# Side-chain replacements in a minibinder against a Pithovirus cupin domain protein

An aspartate in the middle of a strongly acidic loop is the most distinctive residue of this site on a cupin domain protein from Pithoviruses. The binder is a helical minibinder of 90 residues. All structures and outcomes here come from computational prediction, with no assay behind them.

Target sequence: MDTTDLVLDLNQSALRNEAYRHAIITTSKTQLVLMTLKLAEDIGKEIHQEDQFIYIVQGKGTAKLWLKTKNGKEIENTYNIYPGISITIPSGTWHNIINSGDIKMKLYTIYSPPEHDEDTYQETKPG

Starting binder: QSILARGQRALARLKSVRQQQYQVKRALKLAQRNGQDTAAIEARLAQIAAQKARVRARNEQIKAQLKQAIAEQTDPDKERKMHMLLNGLQ

The predicted pose of the binder on its target:
């Protein structure tokens, strides 16, 4: 029995991951997911109830966050992302992550609370 | 809104069965570590897996209705809630 699932090398896990999405740790309040984006692939513009943290392990690209102004109007903000960059996405924030570099993008993300089934494995981007 | 209320209940049912699955999977790991008989726990997991499949199948109609409601919605706050529910029901 492997009790070390809770302690792991995230950077190496993300680098070895070849799946579009692979949920690897799920607790009652935290979910850790590995993702790999092919060249020119994006996650797609999404909004969800869970808080999300993203950390870029390999590759370069763009993060887009649609943030509300004082008037309640949402304005698109664009950020260059590269290894070592983190993106914190509060609940109810439209966002997208885009691989605009020349190698596969490797990242990990944390949802709070869990967003996907704990056995989620998507070899390629769905739909 | 009726579709918002139905979507919220559908999401709550899915989250409930996921939580049950999580708890029983943890119990299975503990029983395996302790060398205990796991047959009853495995049977419970199969029941929960079947329940989750039924919940997901039931939710397909609600997901379709949410997609239609999003296409017709003009209130940005309601539209955001519909998108969040649709994402959660995957």
């Amino acid at each position: 029995m492997d009790t070390t699932d809770l302690v792991l090398d995230l950077n190496q896990s993300a680098l070895r991951n070849e799946a579009y999405r692979h949920a690897i740790i799920t607790t009652s309040k935290t979910q850790l997911v590995l993702m790999t984006l092919k060249l020119a692939e994006d996650i797609g513009k999404e909004i969800h109830q869970e808080d999300q943290f993203i950390y870029i392990v390999q590759g370069k690209g763009t993060a887009k966050l649609w943030l509300k102004t004082k008037n309640g109007k949402e304005i698109e903000n664009t950020y260059n992302i590269y290894p070592g960059i983190s993106i914190t996405i509060p609940s109810g924030t439209w966002h997208n992550i885009i691989n605009s570099g020349d190698i596969k993008m490797k990242l990990y993300t944390i949802y709070s609370p869990p967003e996907h089934d704990e056995d989620t494995y998507q070899e390629t981007k769905p739909g | 809104q009726s579709i918002l209320a139905r979507g919220q209940r559908a999401l709550a049912r899915l989250k409930s069965v996921r939580q049950q699955q999580y708890q029983v999977k943890r119990a299975l790991k503990l029983a395996q570590r302790n060398g205990q008989d796991t047959a009853a726990i495995e049977a419970r997991l199969a029941q929960i897996a079947a329940q989750k499949a039924r919940v997901r199948a039931r939710n397909e109609q609600i997901k379709a209705q949410l997609k239609q409601a999003i296409a017709e919605q003009t209130d940005p706050d309601k539209e955001r809630k519909m998108h969040m529910l649709l994402n959660g029901l995957q």

That aspartate is the target's D117, flanked by E115, H116, E118 and D119. Helices 1 and 2 of the binder meet this loop with basic side chains, and helix 1 also lies against target residues T26 to S28 and M1. Helix 3 covers target I47, H48, Q49 and W94. Each mutant is compared with the parent, the best design up to that point.

## K15E and K52Q

Predicted affinity for the K15E/K52Q mutant goes down. In the parent, K15 on helix 1 hydrogen-bonds to target Q49, and K52 on helix 2 forms a salt bridge with target D117. The mutant cannot be placed reliably on the target. Reversing one positive charge and removing another plausibly suits this acidic surface poorly, though the replacements cannot be judged separately.

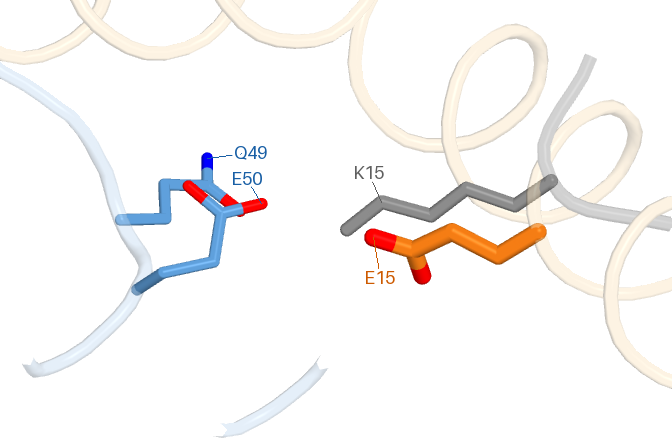
K15E beside target Q49 and E50, with the old side chain gray, the new one orange and target residues blue. Throughout, dashed lines are the polar contacts of just the one model drawn; the text follows the consensus of the predictions, so the two can differ.

## Q19E and R33E

With Q19E and R33E in helix 1, binding would probably be about the same. E19 rests on target S28, which Q19 only grazes. R33 lies against target M1, whereas E33 just brushes T3. Added negative charge appears tolerable at these positions, which do not contact the acidic loop.

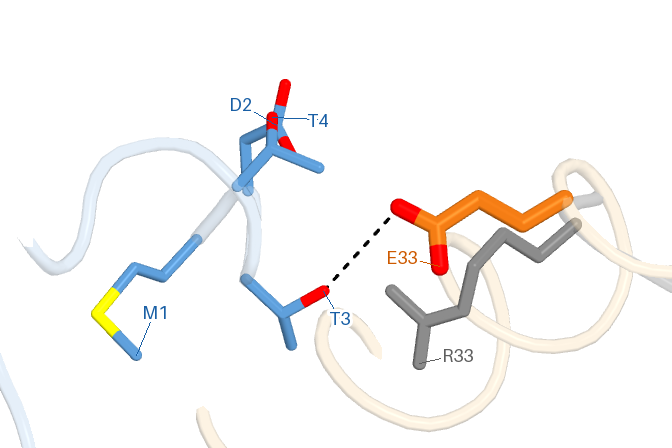
R33E with target M1, D2, T3 and T4.

## R18K, Y22N, R26K and M84N

For R18K, Y22N, R26K and M84N together, the predicted outcome is a large loss of affinity. No dependable binding pose emerges. In the parent, R18 pairs with target D117, Y22 covers target T26 to S28, and M84 on helix 3 sits on target I47, H48 and Q49; R26 has no lasting contact. Small, polar asparagines may fill the two packing positions poorly, but any of the replacements could contribute.

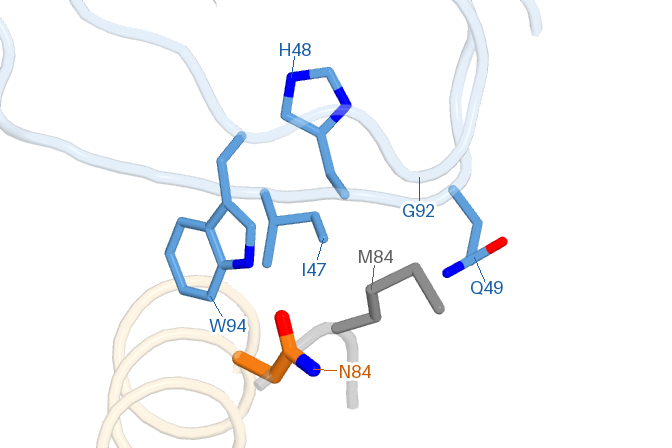
M84N with target I47, H48, Q49, G92 and W94.

## R26V and N87Q

If R26V and N87Q are introduced, the predicted verdict is essentially no change. Binder position 26 makes no persistent contact as either residue. On helix 3, the longer Q87 keeps the asparagine's contact with target H48 and its hydrogen bond to E115, and also reaches E46 and I47. The extra reach brings no evident benefit.

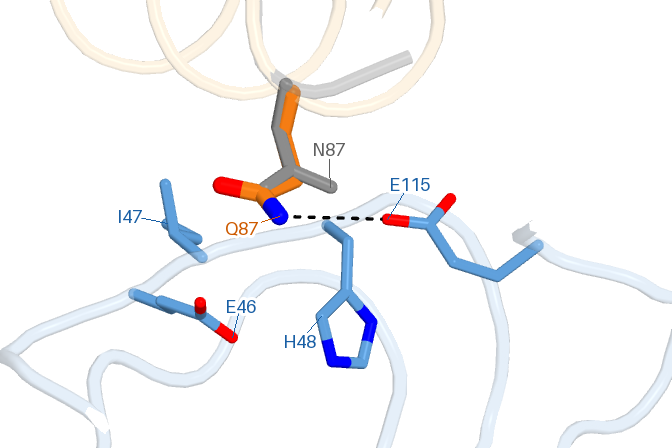
N87Q with target E46, I47, H48 and E115.

## K52R

Predicted affinity for the K52R mutant stays about the same. The lysine pairs with target D117, while the arginine, with its broader charged group, lies against D117 and forms salt bridges to both D117 and D119. Binder R18 and Q21 also settle against target H116 and E118, respectively. These additional contacts are not enough to displace the parent.

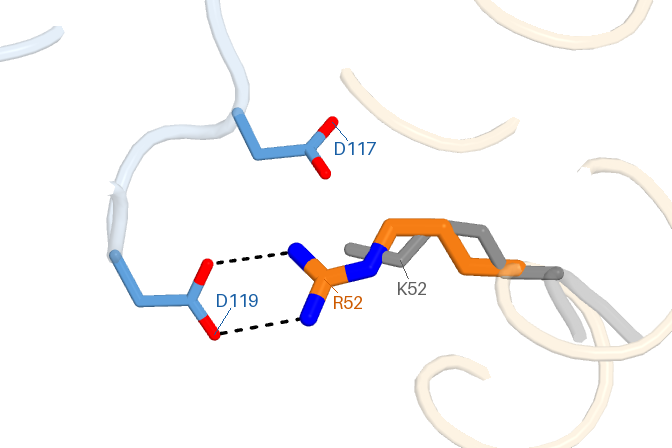
K52R with target D117 and D119.

## H83Y and G88A

If H83Y and G88A were made in helix 3, binding would probably be severely compromised. The parent's H83 nestles against target I47 and W94, and G88 lightly touches target E115. The mutant has no reliable pose. Both replacements add bulk, so crowding is a reasonable guess, although either could be responsible.

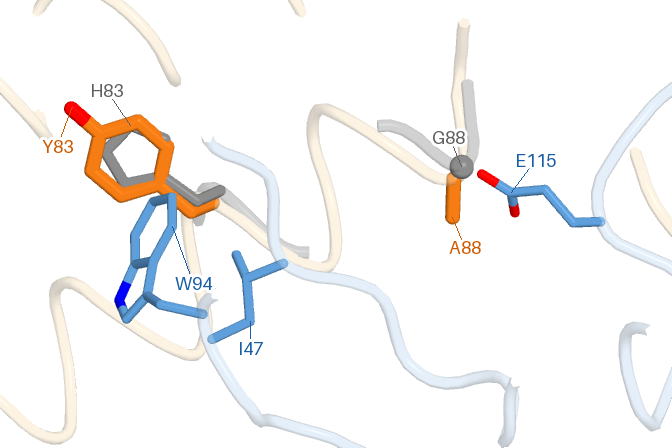
H83Y and G88A with target I47, W94 and E115.

## R56W and R80Y

For R56W with R80Y, the prediction is a large loss of affinity, with no well-defined complex. R56 on helix 2 forms a salt bridge with target D117. R80 on helix 3 lies on target I47, pairs with E74 and hydrogen-bonds to the G92 backbone, despite the like charge of nearby target K68. Aromatic rings cannot supply either salt bridge, which may explain the loss.

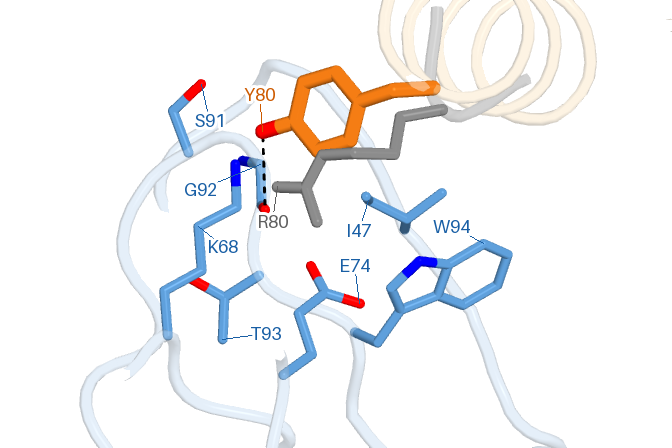
R80Y with target I47, K68, E74, G92 and W94.

## Q51E

Introducing Q51E leaves predicted binding much as it is. Neither glutamine nor glutamate at this helix 2 position holds a contact with the target, so the new charge probably lies too far away to matter.

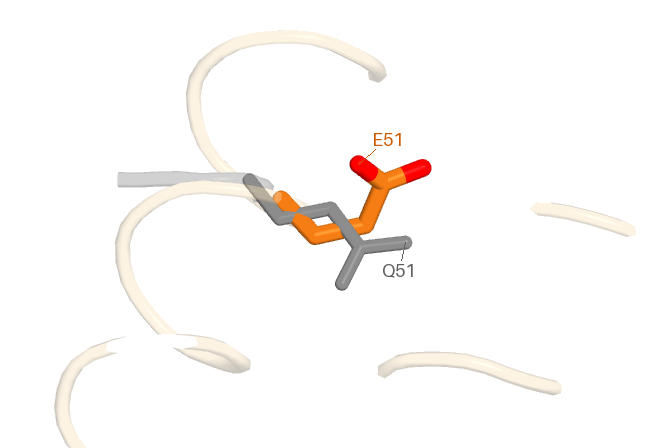
Q51E, with no target residue close enough to be drawn.

## K25R and K52R

Predicted affinity for the K25R/K52R mutant goes up. R25 on helix 1 lies against target E118 and forms a salt bridge with it, as the lysine does. R52 again spans target D117 and D119, and binder R18, Q19 and Q21 gain packing on target H116, S28 and E118, respectively. Because K52R alone is neutral, K25R seems to tip the balance, by itself or in combination, although its own contacts do not show why. Both arginines pass into the new parent.

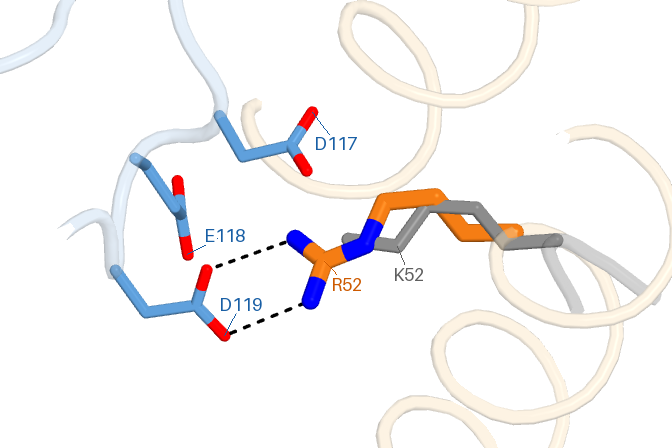
K52R with target D117, E118 and D119.

## Q21Y, Y22N, R25M and R80Q

With Q21Y, Y22N, R25M and R80Q, binding would probably be compromised. Binder position 21 shifts from target E118 to D119, where the tyrosine packs and hydrogen-bonds. N22 leaves target T26 to S28 for E118 and its backbone, and M25 only skims E118 and D119. Q80 stays on target I47 but loses the links to E74 and G92. The new polar contacts apparently fail to offset the lost salt bridges and packing, and the parent stands.

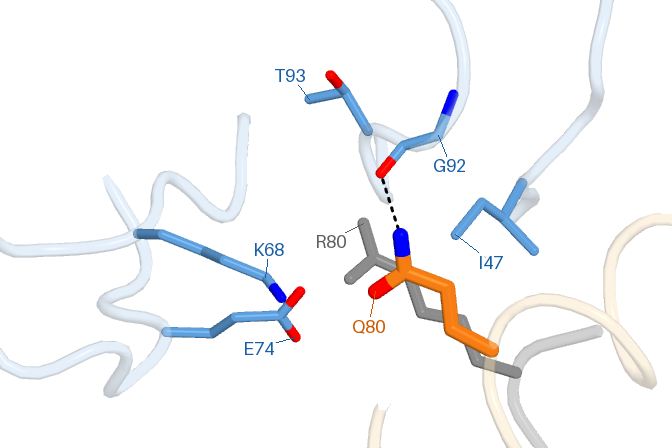
R80Q with target I47, K68, E74, G92 and T93.

## Y22V

For Y22V, the predicted outcome is a gain of affinity. The valine keeps the tyrosine's packing on target T26 and T27, gives up S28 and picks up E118. Binder Q19 also eases off S28. A compact nonpolar side chain may fit between the threonines and the acidic loop better than a large ring does. The gain belongs to this single replacement, and V22 is carried forward.

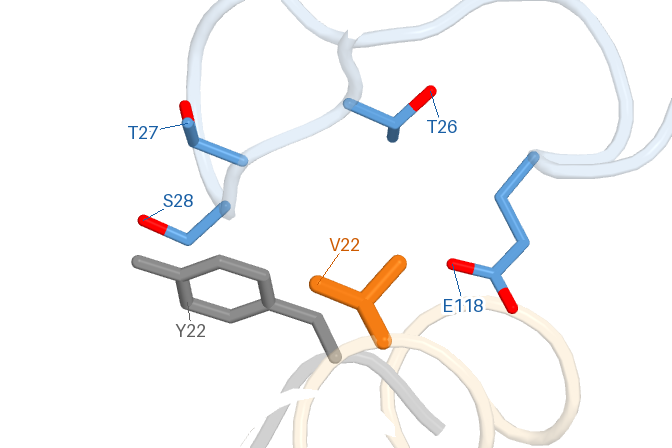
Y22V with target T26, T27, S28 and E118.

## R25I and R80Y

If R25I and R80Y are introduced, the predicted verdict is severe impairment, and the binder finds no convincing pose. The replacements remove the charges that pair with target E118 and E74, respectively. R80Y also appears in the earlier loss with R56W, which casts suspicion on the tyrosine without isolating it.

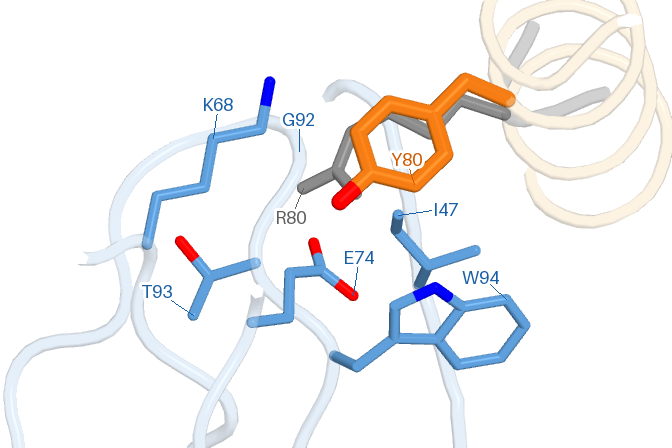
R80Y laid onto the parent's pose, with target I47, K68, E74, G92, T93 and W94.

## R25V and D77N

Predicted affinity for the R25V/D77N mutant is roughly unchanged. V25 loses the salt bridge and hardly reaches target E118, while position 77 on helix 3 has no stable contact before or after. Elsewhere, binder R26 pairs with target D5, L30 meets target M1, and Q19 returns to target S28, which may compensate. Tolerance of valine, a close relative of isoleucine, points further toward R80Y in the preceding mutant.

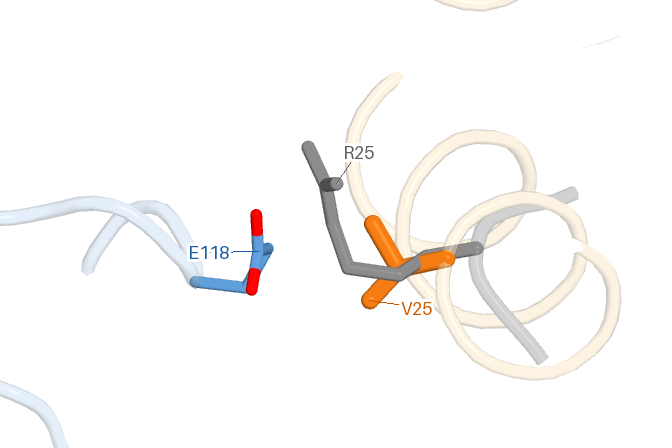
R25V with target E118.

## Q19Y and R25H

If Q19Y and R25H were made, binding would probably be little affected. Y19 lies on target S28, which the glutamine only brushes. H25 stays against target E118, with a hydrogen bond in place of the salt bridge, and binder K29 gains contact with target D2. A full positive charge at position 25 thus seems dispensable in this parent.

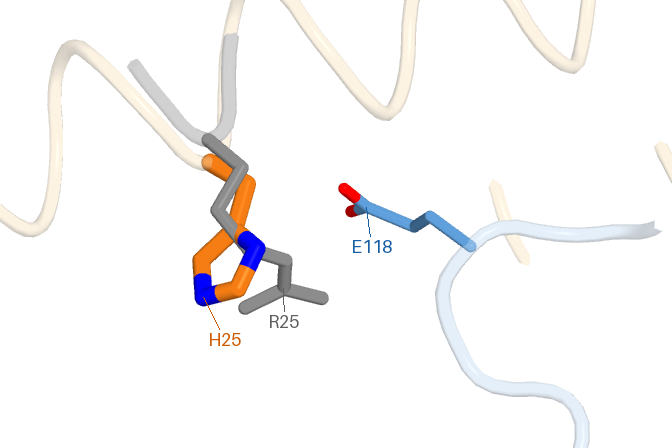
R25H with target E118.

## R33K, A49I, R56K and N87S

For R33K, A49I, R56K and N87S together, the prediction is a gain of affinity. K33 lets go of target M1, position 49 on helix 2 remains off the interface, and K56 preserves the salt bridge to target D117. S87 keeps the hydrogen bond to target E115, rests on H48 and adds a hydrogen bond to the I47 backbone. Binder Q19 regains target S28, and Q21 hydrogen-bonds to target E118. The short hydroxyl side chain at 87 offers a plausible explanation, but no mutant isolates it. All four replacements enter the parent.

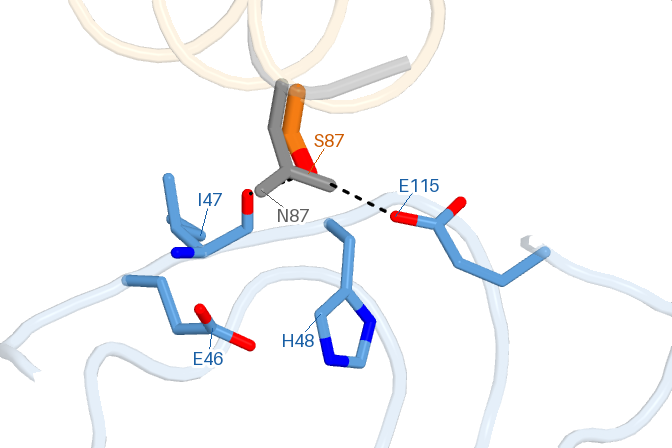
N87S with target E46, I47, H48 and E115.

## R18Q and R52K

Introducing R18Q and R52K is predicted to impair binding. R18 forms a salt bridge with target D117 and hydrogen-bonds to the E115 backbone, whereas Q18 only hydrogen-bonds to D117. K52 retains the arginine's contacts with target D117 and D119. Binder K15 moves from target Q49 to the backbone of P114 and E115. The lost charge at 18 is the likelier cause, though this is an inference from a double mutant, and neither replacement is kept.

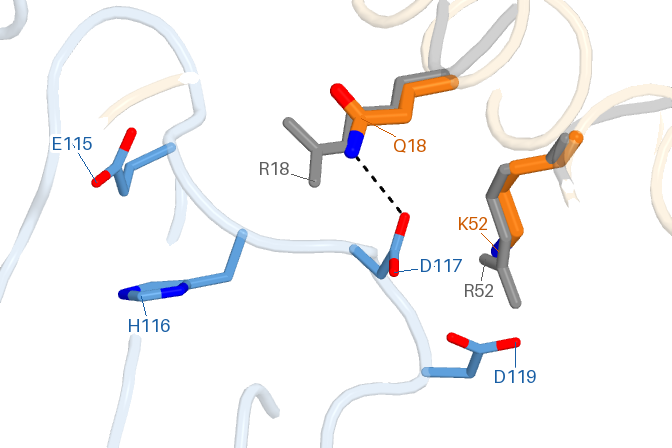
R52K and R18Q with target E115, H116, D117 and D119.

## Q19M

Predicted affinity for the Q19M mutant stays about level. Methionine still lies on target S28 but cannot make the glutamine's hydrogen bond to its backbone, and binder K15 loses its bond to target Q49. Neither bond appears essential, and the parent is retained.

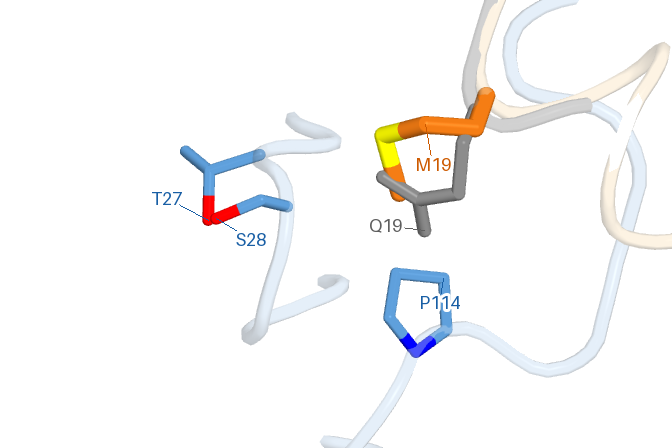
Q19M with target T27, S28 and P114.

## The final design and what the target favors

The best design carries Y22V, K25R, R33K, A49I, K52R, R56K and N87S. Its interface is confidently modelled, and its predicted binding is far better than that of the starting binder.

Final binder: QSILARGQRALARLKSVRQQQVQVRRALKLAQKNGQDTAAIEARLAQIIAQRARVKARNEQIKAQLKQAIAEQTDPDKERKMHMLLSGLQ

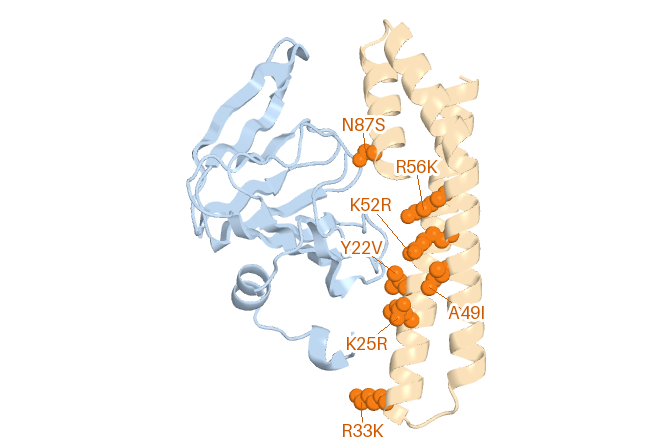
The whole final complex, with the target pale blue, the binder pale orange and side chains that differ from the start as orange spheres.

The predictions favor positive charge around target D117, supplied by binder positions 18, 52 and 56. Lysine or arginine can serve at 52 and 56, while arginine is the best-supported choice at 18. R25 pairs with target E118, although valine and histidine are tolerated there alongside other replacements. K15 meets target Q49 and E50. At 22, against target T26 and T27, compact nonpolar valine is preferred to tyrosine.

On helix 3, the predictions favor keeping R80 for target E74 and the G92 backbone, H83 against I47 and W94, and M84 over I47 to Q49. A polar side chain suits 87, where it reaches target E115, and serine is present in the best design. Binder positions 19, 26, 33 and 51 appear permissive.

The changes to avoid are those that accompany predicted losses, all of them tested only in combination: removing charge around target D117, placing an acid at binder position 15, using asparagine at 22 or 84, enlarging 83 and 88, and giving up the arginine at 80.